Changes to a helical minibinder against a DUF7793 domain

The starting design was a helical minibinder of 67 residues, set against a largely helical patch on a DUF7793 domain-containing protein from Myxococcota.

Target sequence: MELREIVTRTERIWIADGIVHCVVLPTATHTLDDAHENSRAVDELAEGRKLPMLLDTRASRGLDRDARLYYVRPEAADRVSALAMLIDSQVGRMFGSFYTNVHRPPFPLRLFNSEGDALVWLKEQVV

Starting binder sequence: STDEEFVKLVKEVVKLKRENPDLPVGELMEYVKKNAPSKEVAENVLRLLRPIQEEFGDNPDWLKYFD

Folding the sequences together gives this model.
Amino acid sequence: MELREIVTRTERIWIADGIVHCVVLPTATHTLDDAHENSRAVDELAEGRKLPMLLDTRASRGLDRDARLYYVRPEAADRVSALAMLIDSQVGRMFGSFYTNVHRPPFPLRLFNSEGDALVWLKEQVV
Amino acid sequence: STDEEFVKLVKEVVKLKRENPDLPVGELMEYVKKNAPSKEVAENVLRLLRPIQEEFGDNPDWLKYFD
């Protein structure tokens, strides 16, 4: 049971049942500095583990380009085993599809409109 | 619904760029501001177009992701 939560400027982050949960906050901006802050928070909580991630983007208002590139750099595969992106709209679906097709993350990434389905898939990705 | 309006406007933007491959993405953004049914729909389409412009400039290659 993980009871620790870290709240950054742009995300709420915790671990439950071996899954990193990230909820993106509806901030006007999400910069490279925010990406660094979020990655440090995940590293602190994960304590060196490579874990699956549930990323709830439903409130997201977007990312700066350098933040987008930071999250998909090869080193991200050292901390993320798979990423389930939770969306609830065609806006989120189209952005998530663009992100996946154009930036090509170094880990499996899939879009979901159901948290339950996302969690099932993430548990199947444990290796 | 807002989601349906978003999809409709994206389809219009894609059609415009397909018919006019040299049209700058900045002009697509102006089209969106003038033609969206609401400020929310405009902002949603602009949030999609900004990363497209950043990665492709005015090159129409991104259209393949909107089939």
């Amino acid at each position: 049971m993980e009871l620790r939560e870290i709240v950054t400027r742009t995300e709420r982050i915790w671990i439950a049942d071996g899954i990193v949960h990230c909820v993106v906050l509806p901030t006007a901006t999400h910069t490279l500095d925010d990406a660094h802050e979020n990655s440090r928070a995940v590293d602190e909580l994960a304590e060196g583990r490579k874990l699956p991630m549930l990323l709830d983007t439903r409130a997201s208002r977007g990312l700066d380009r350098d933040a987008r590139l930071y999250y998909v750099r090869p080193e991200a595969a050292d901390r993320v085993s798979a990423l389930a992106m939770l969306i609830d709209s065609q806006v989120g679906r189209m952005f998530g599809s663009f992100y996946t097709n154009v930036h090509r993350p170094p880990f499996p990434l899939r879009l979901f409109n159901s948290e339950g389905d996302a969690l099932v898939w993430l548990k199947e990705q444990v290796v | 619904s807002t989601d349906e309006e978003f999809v409709k406007l994206v389809k219009e933007v894609v059609k415009l760029k397909r018919e006019n491959p040299d049209l700058p993405v900045g002009e697509l953004m102006e089209y969106v501001k003038k033609n969206a049914p609401s400020k929310e729909v405009a902002e949603n389409v602009l949030r999609l177009l900004r990363p497209i412009q950043e990665e492709f400039g005015d090159n129409p290659d991104w259209l393949k992701y909107f089939d």

All structures and changes in binding described here were computed from predicted interfaces, and none was measured.

The binder's first helix laid F6, V7 and V10 against the patch formed by target Q90, V91 and M94, while D3 hydrogen-bonded to the backbone of target Q90. From its third helix, N44 met target V91, L48 met M94, and P51, I52 and F56 gathered around target F98. Binder E54 and E55 formed salt bridges with target R68, and E55 also paired with target R65. In the fourth helix, binder Y65 rested on target N101 and V102. Each mutant was made from the best design so far, called the template, and compared with it.

The first mutant, N44K, was predicted to be damaging. The asparagine had lain against target V91, and with lysine there the binder could not be placed reliably. A charge may be unwelcome beside that nonpolar side chain.

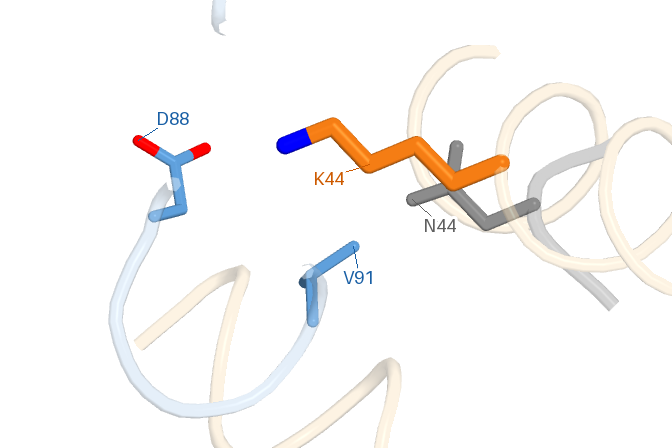
Binder N44K near target D88 and V91, with the old side chain in gray, the new one in orange and target residues in blue. Here and below, any dashes link polar atoms that lie close in one sampled model; the description keeps to bonds found in a majority of the models.

With Y65D, the modelled interface deteriorated. The tyrosine had covered target N101 and V102, and the mutant had no dependable pose. A short, charged aspartate is probably a poor substitute for a ring lying over a valine.

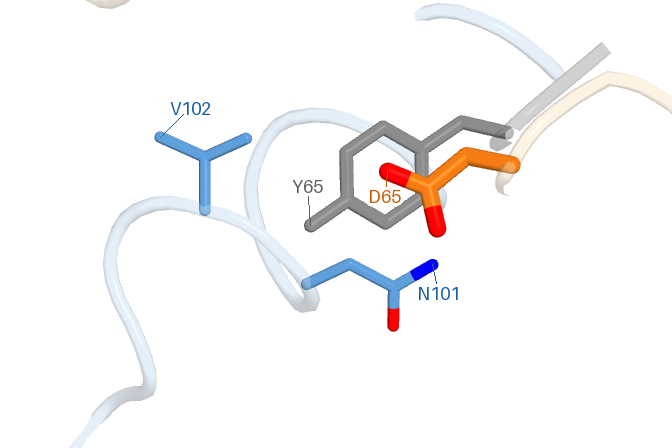
Binder Y65D with target N101 and V102.

R47Q was also predicted to be damaging. The arginine had packed against target R61 despite their like charges, whereas glutamine only grazed that region. Binder Y65 gained target F98, but P51 lost target R68. Any relief from repulsion apparently counted for less than the lost packing.

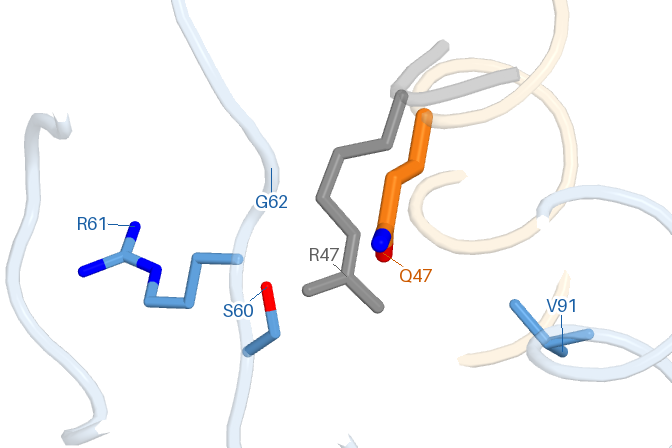
Binder R47Q beside target S60, R61, G62 and V91.

V10W + Y65T + F66L left the modelled interface about the same, and the template stood. Tryptophan kept the valine's contact with target M94, threonine traded the tyrosine's packing for a backbone hydrogen bond to target N101, and leucine lost the phenylalanine's faint touch on M94. Elsewhere, binder L48 gained target F95, while P51 lost target R68 and F56 lost F98. Gains and losses may have cancelled.

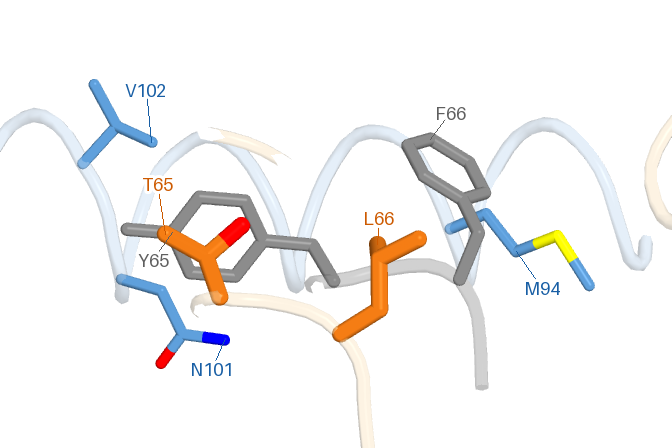
Binder Y65T and F66L with target M94, N101 and V102.

The modelled interface deteriorated sharply with L48A + E55Q. Leucine had packed against target M94, and glutamate had paired with target R65 and R68. No convincing pose remained. Nonpolar bulk and a complementary charge went together, so the loss cannot be assigned to either alone.

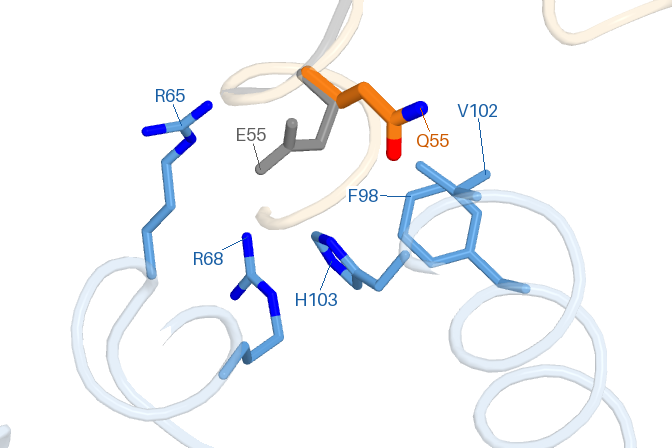
Binder E55Q, laid onto the earlier design's pose, with target R65, R68, F98, V102 and H103.

F6T + P51A was predicted to be advantageous and became the template. Threonine kept only target V91 of the phenylalanine's partners, and alanine lay against target Y99 where proline had met R68 and F98. Binder R47 and L48 both gained target F95, and D3 added a hydrogen bond to the backbone of target V91, although the salt bridge from E54 to target R68 was among the contacts lost. Removing a proline from the third helix may have let it settle better, but neither change was tested alone.

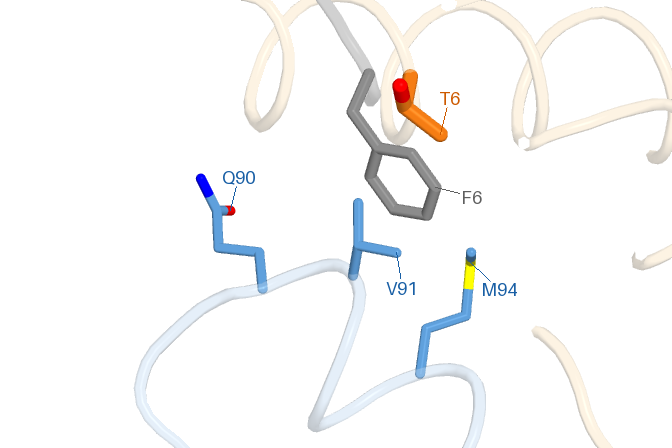
Binder F6T with target Q90, V91 and M94.

On this template, E4L + F66S was predicted to be severely damaging. Binder E4 had only brushed target Q90, but F66 by now packed against target M94 and F98. The mutant could not be positioned with confidence. Replacing that ring with a small polar group seems the likelier cause, though E4L may have contributed.

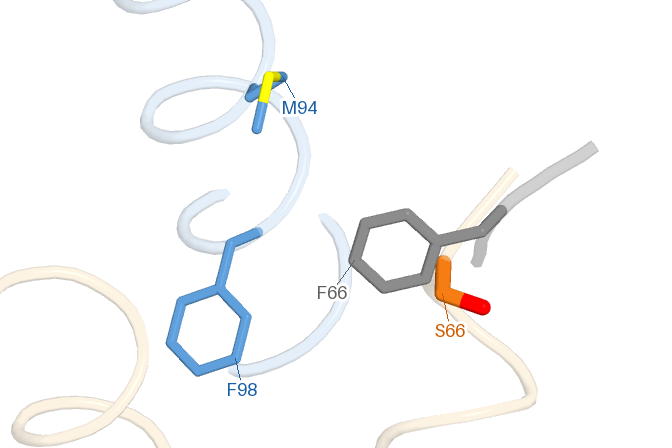
Binder F66S with target M94 and F98.

I52F + F56V made the modelled interface deteriorate greatly. The new phenylalanine still met target F98, as isoleucine had, but valine held neither F98 nor V102, the former partners of binder F56. Binder L48 also came away from target M94 and F98, and A51 from target Y99. A ring at 52 apparently could not stand in for the one at 56.

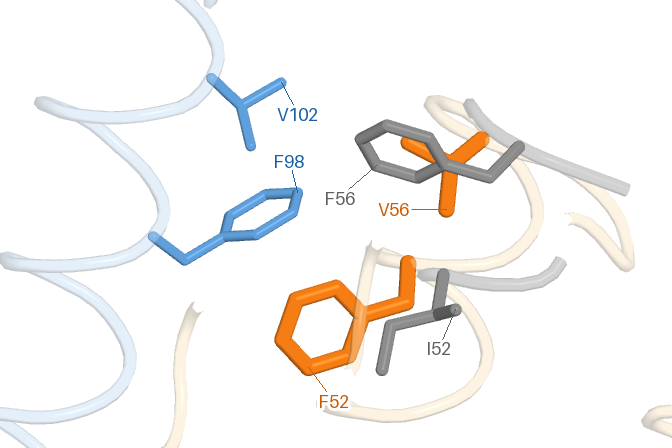
Binder I52F and F56V with target F98 and V102.

For Y65R, the prediction was strongly damaging. The binder's new arginine still reached target F98 and V102 but lost the tyrosine's contact with N101, while binder E55 regained target H103. So modest a shift hardly explains so large an effect, and the cost may lie in bringing a charge onto nonpolar surface.

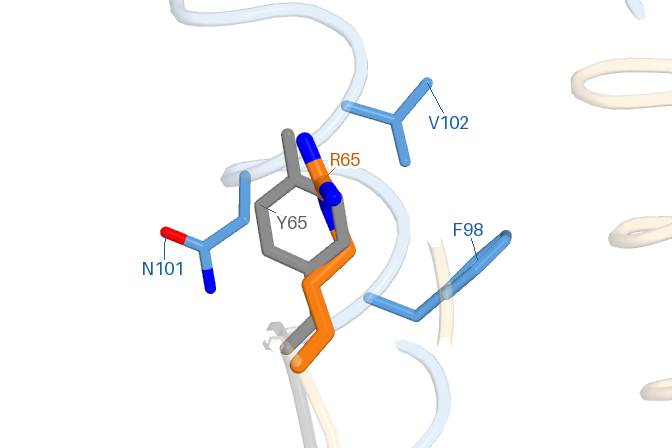
Binder Y65R with target F98, N101 and V102.

R47W + A51L + I52Y was predicted to be tolerated, with no clear gain, and was not kept. Tryptophan added target V91 to the arginine's contact with F95, leucine met target F95 and F98 instead of Y99, and tyrosine stayed on F98. Binder E54 recovered its salt bridge to target R68, but D3 and T6 lost their contacts with target V91, and L48 lost F95. The extra bulk seems mainly to have redistributed the packing.

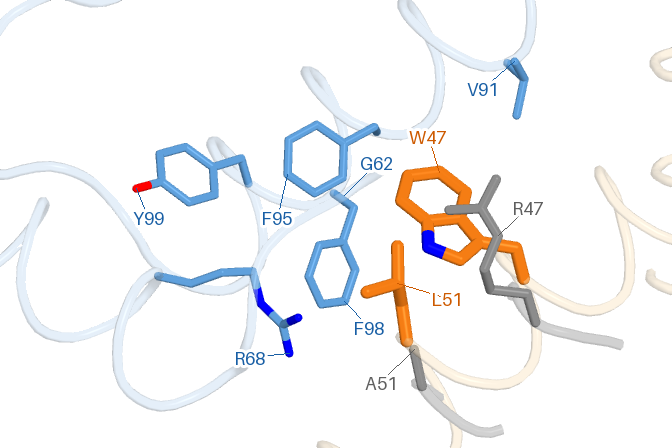
Binder R47W and A51L among target G62, R68, V91, F95, F98 and Y99.

With V7K + N44L + Y65L, the modelled interface deteriorated. Lysine kept the valine's contact with target Q90 and added a hydrogen bond to it, while L44, like the asparagine, only skimmed the target. Leucine at 65 held target F98 and N101 but let go of V102, and binder L48 lost F98. The thinner packing may have outweighed the new hydrogen bond.

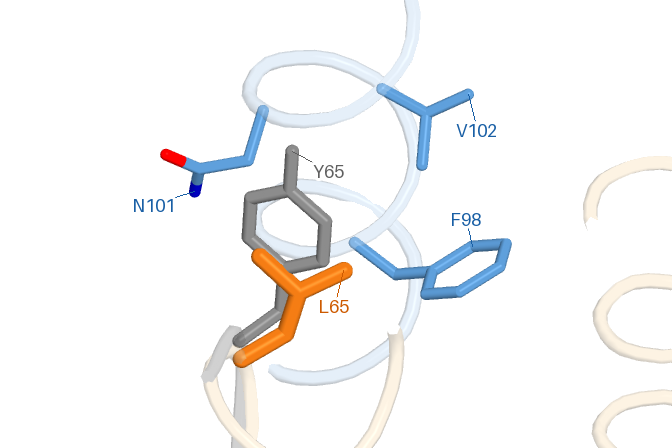
Binder Y65L with target F98, N101 and V102.

N44L alone improved the modelled interface and was carried forward. Both asparagine and leucine made only glancing contact with target F95, so the contacts do not explain the gain. Leucine favors helices and may suit these nonpolar surroundings, which would fit the earlier result with lysine. The preceding mutant's loss therefore probably came from V7K, Y65L or both.

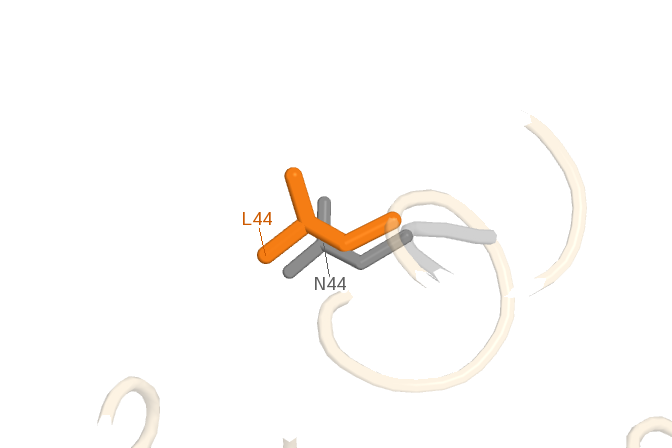
Binder N44L, with no target residue close enough to be drawn.

L48F + E55D was predicted to be tolerated, leaving the template as it was. Phenylalanine kept target F95 and F98 but gave up the leucine's contact with M94. Aspartate no longer reached target V102, yet preserved the salt bridge to target R65 and the hydrogen bond to H103. This suggests that the acidic group matters more here than the length of its side chain.

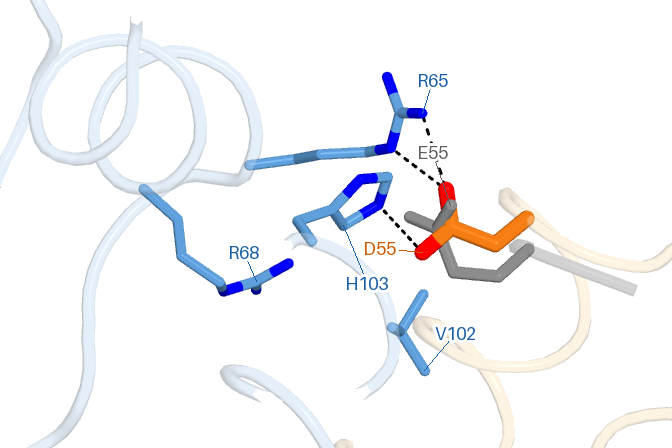
Binder E55D with target R65, R68, V102 and H103.

After L23M, the modelled interface was essentially unchanged, and the change was not retained. Neither side chain at this binder loop position made lasting contact with the target.

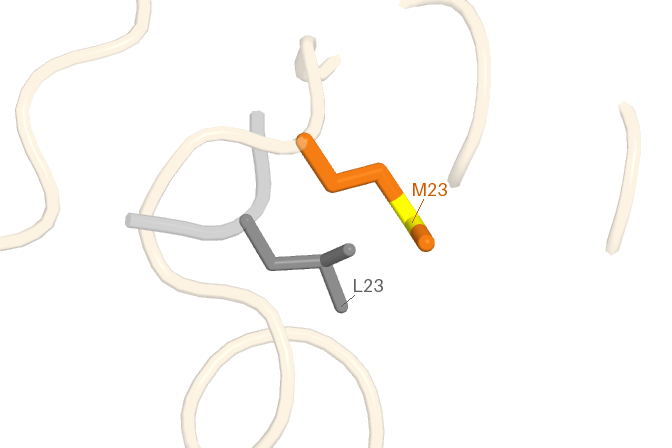
Binder L23M, with no target residue near enough to be shown.

E55V + W62M was predicted to be highly damaging, and no reliable pose emerged. Binder W62 had only grazed target F98, whereas E55 had paired with target R65, hydrogen-bonded to H103 and packed against V102. Valine can make neither polar interaction. As with E55Q, the result points to a need for the acid, but again a second change came with it.

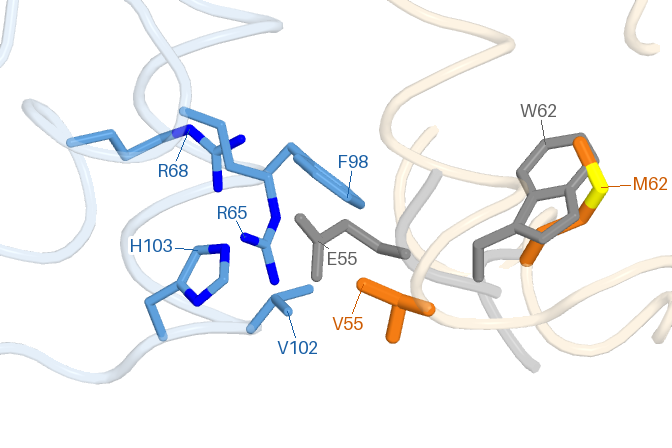
Binder E55V and W62M with target R65, R68, F98, V102 and H103.

With T6F + K8E + Q53K, the modelled interface improved, giving a new template. The restored phenylalanine spanned target V91, M94 and F95, where threonine had met only V91, and binder L44 now packed against V91 too. Binder L48 and Y65 lost target F98. Positions 8 and 53 had no persistent target contact before or after, so the ring is the most evident explanation, although the altered charges could have helped indirectly. This also hints that P51A drove the earlier gain.

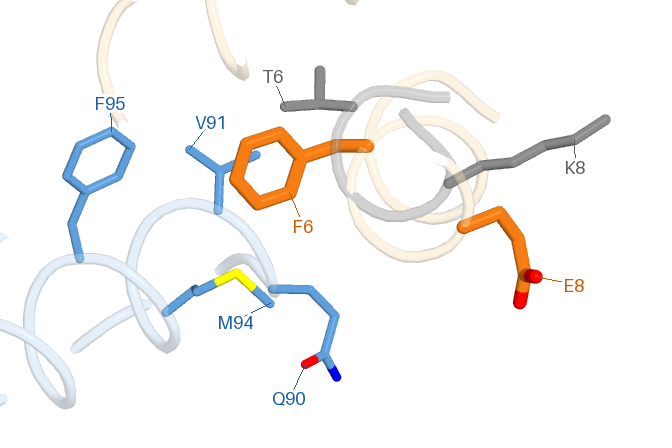
Binder T6F and K8E with target Q90, V91, M94 and F95.

V10Y caused the modelled interface to deteriorate steeply. Tyrosine met target M94 just as valine had, while binder E54 lost target R65 and E55 gained F98. These contacts do not account for the drop. Nor does size alone, since tryptophan had been tolerated here, albeit on an earlier template and alongside other changes.

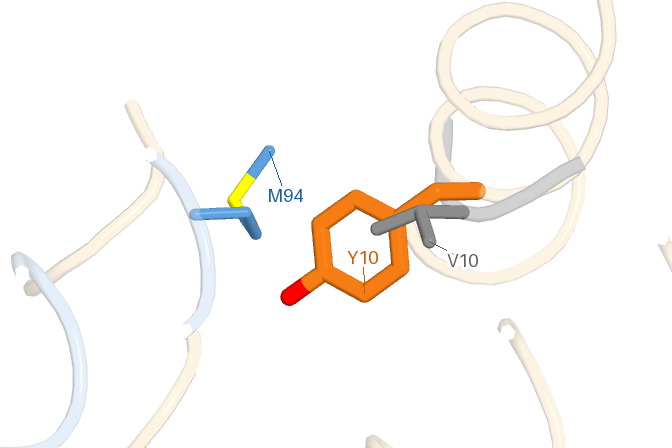
Binder V10Y with target M94.

D3Q + Y65N was predicted to be very damaging, leaving the binder without a trustworthy pose. The aspartate had hydrogen-bonded to the backbone of target Q90 and V91, at the start of a helix, where a short acidic side chain is often well suited. The tyrosine had covered target N101 and V102. Both ends of the interface were altered at once, so their shares cannot be separated.

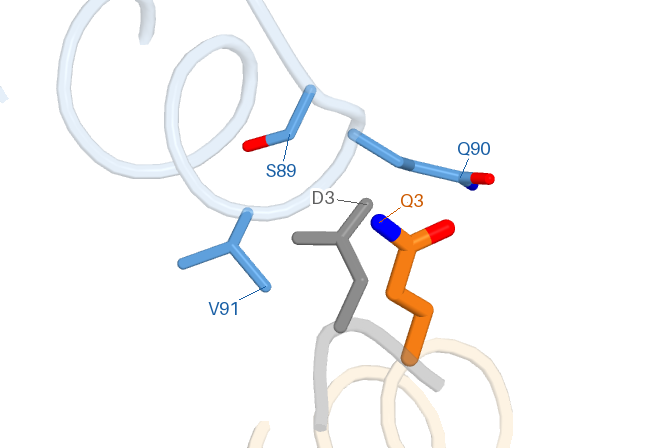
Binder D3Q with target S89, Q90 and V91.

The best design overall was the template produced by T6F + K8E + Q53K. With position 6 back to phenylalanine, it differed from the start by K8E + N44L + P51A + Q53K. Its modelled interface was greatly improved over the starting one and was confidently predicted.

Final binder sequence: STDEEFVELVKEVVKLKRENPDLPVGELMEYVKKNAPSKEVAELVLRLLRAIKEEFGDNPDWLKYFD

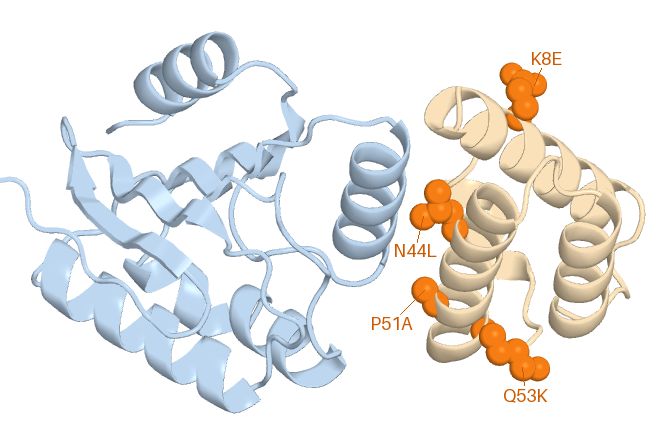
The whole final complex, with the target in pale blue, the binder in pale orange and side chains that differ from the start as orange spheres.

Against this target, the predictions favor a binder that covers the nonpolar stripe of target V91, M94, F95, F98, Y99 and V102. On the binder, that means phenylalanines at 6, 56 and 66, valine at 10, leucine at 44, hydrophobic side chains at 48 and 52, and probably a helix-friendly residue such as alanine at 51. Position 47 seems to need a side chain large enough to pack, and tyrosine is the best-supported choice at 65. Polar anchors flank this core, with binder D3 on the backbone of target Q90 and V91, and an acid at binder 55 facing target R65 and H103. The predictions argue against lysine at binder 44, a charge at 65, glutamine at 47 and tyrosine at 10. With less certainty, because those changes came in pairs, they also argue against removing the acids at 3 and 55 or replacing the rings at 56 and 66 with small side chains.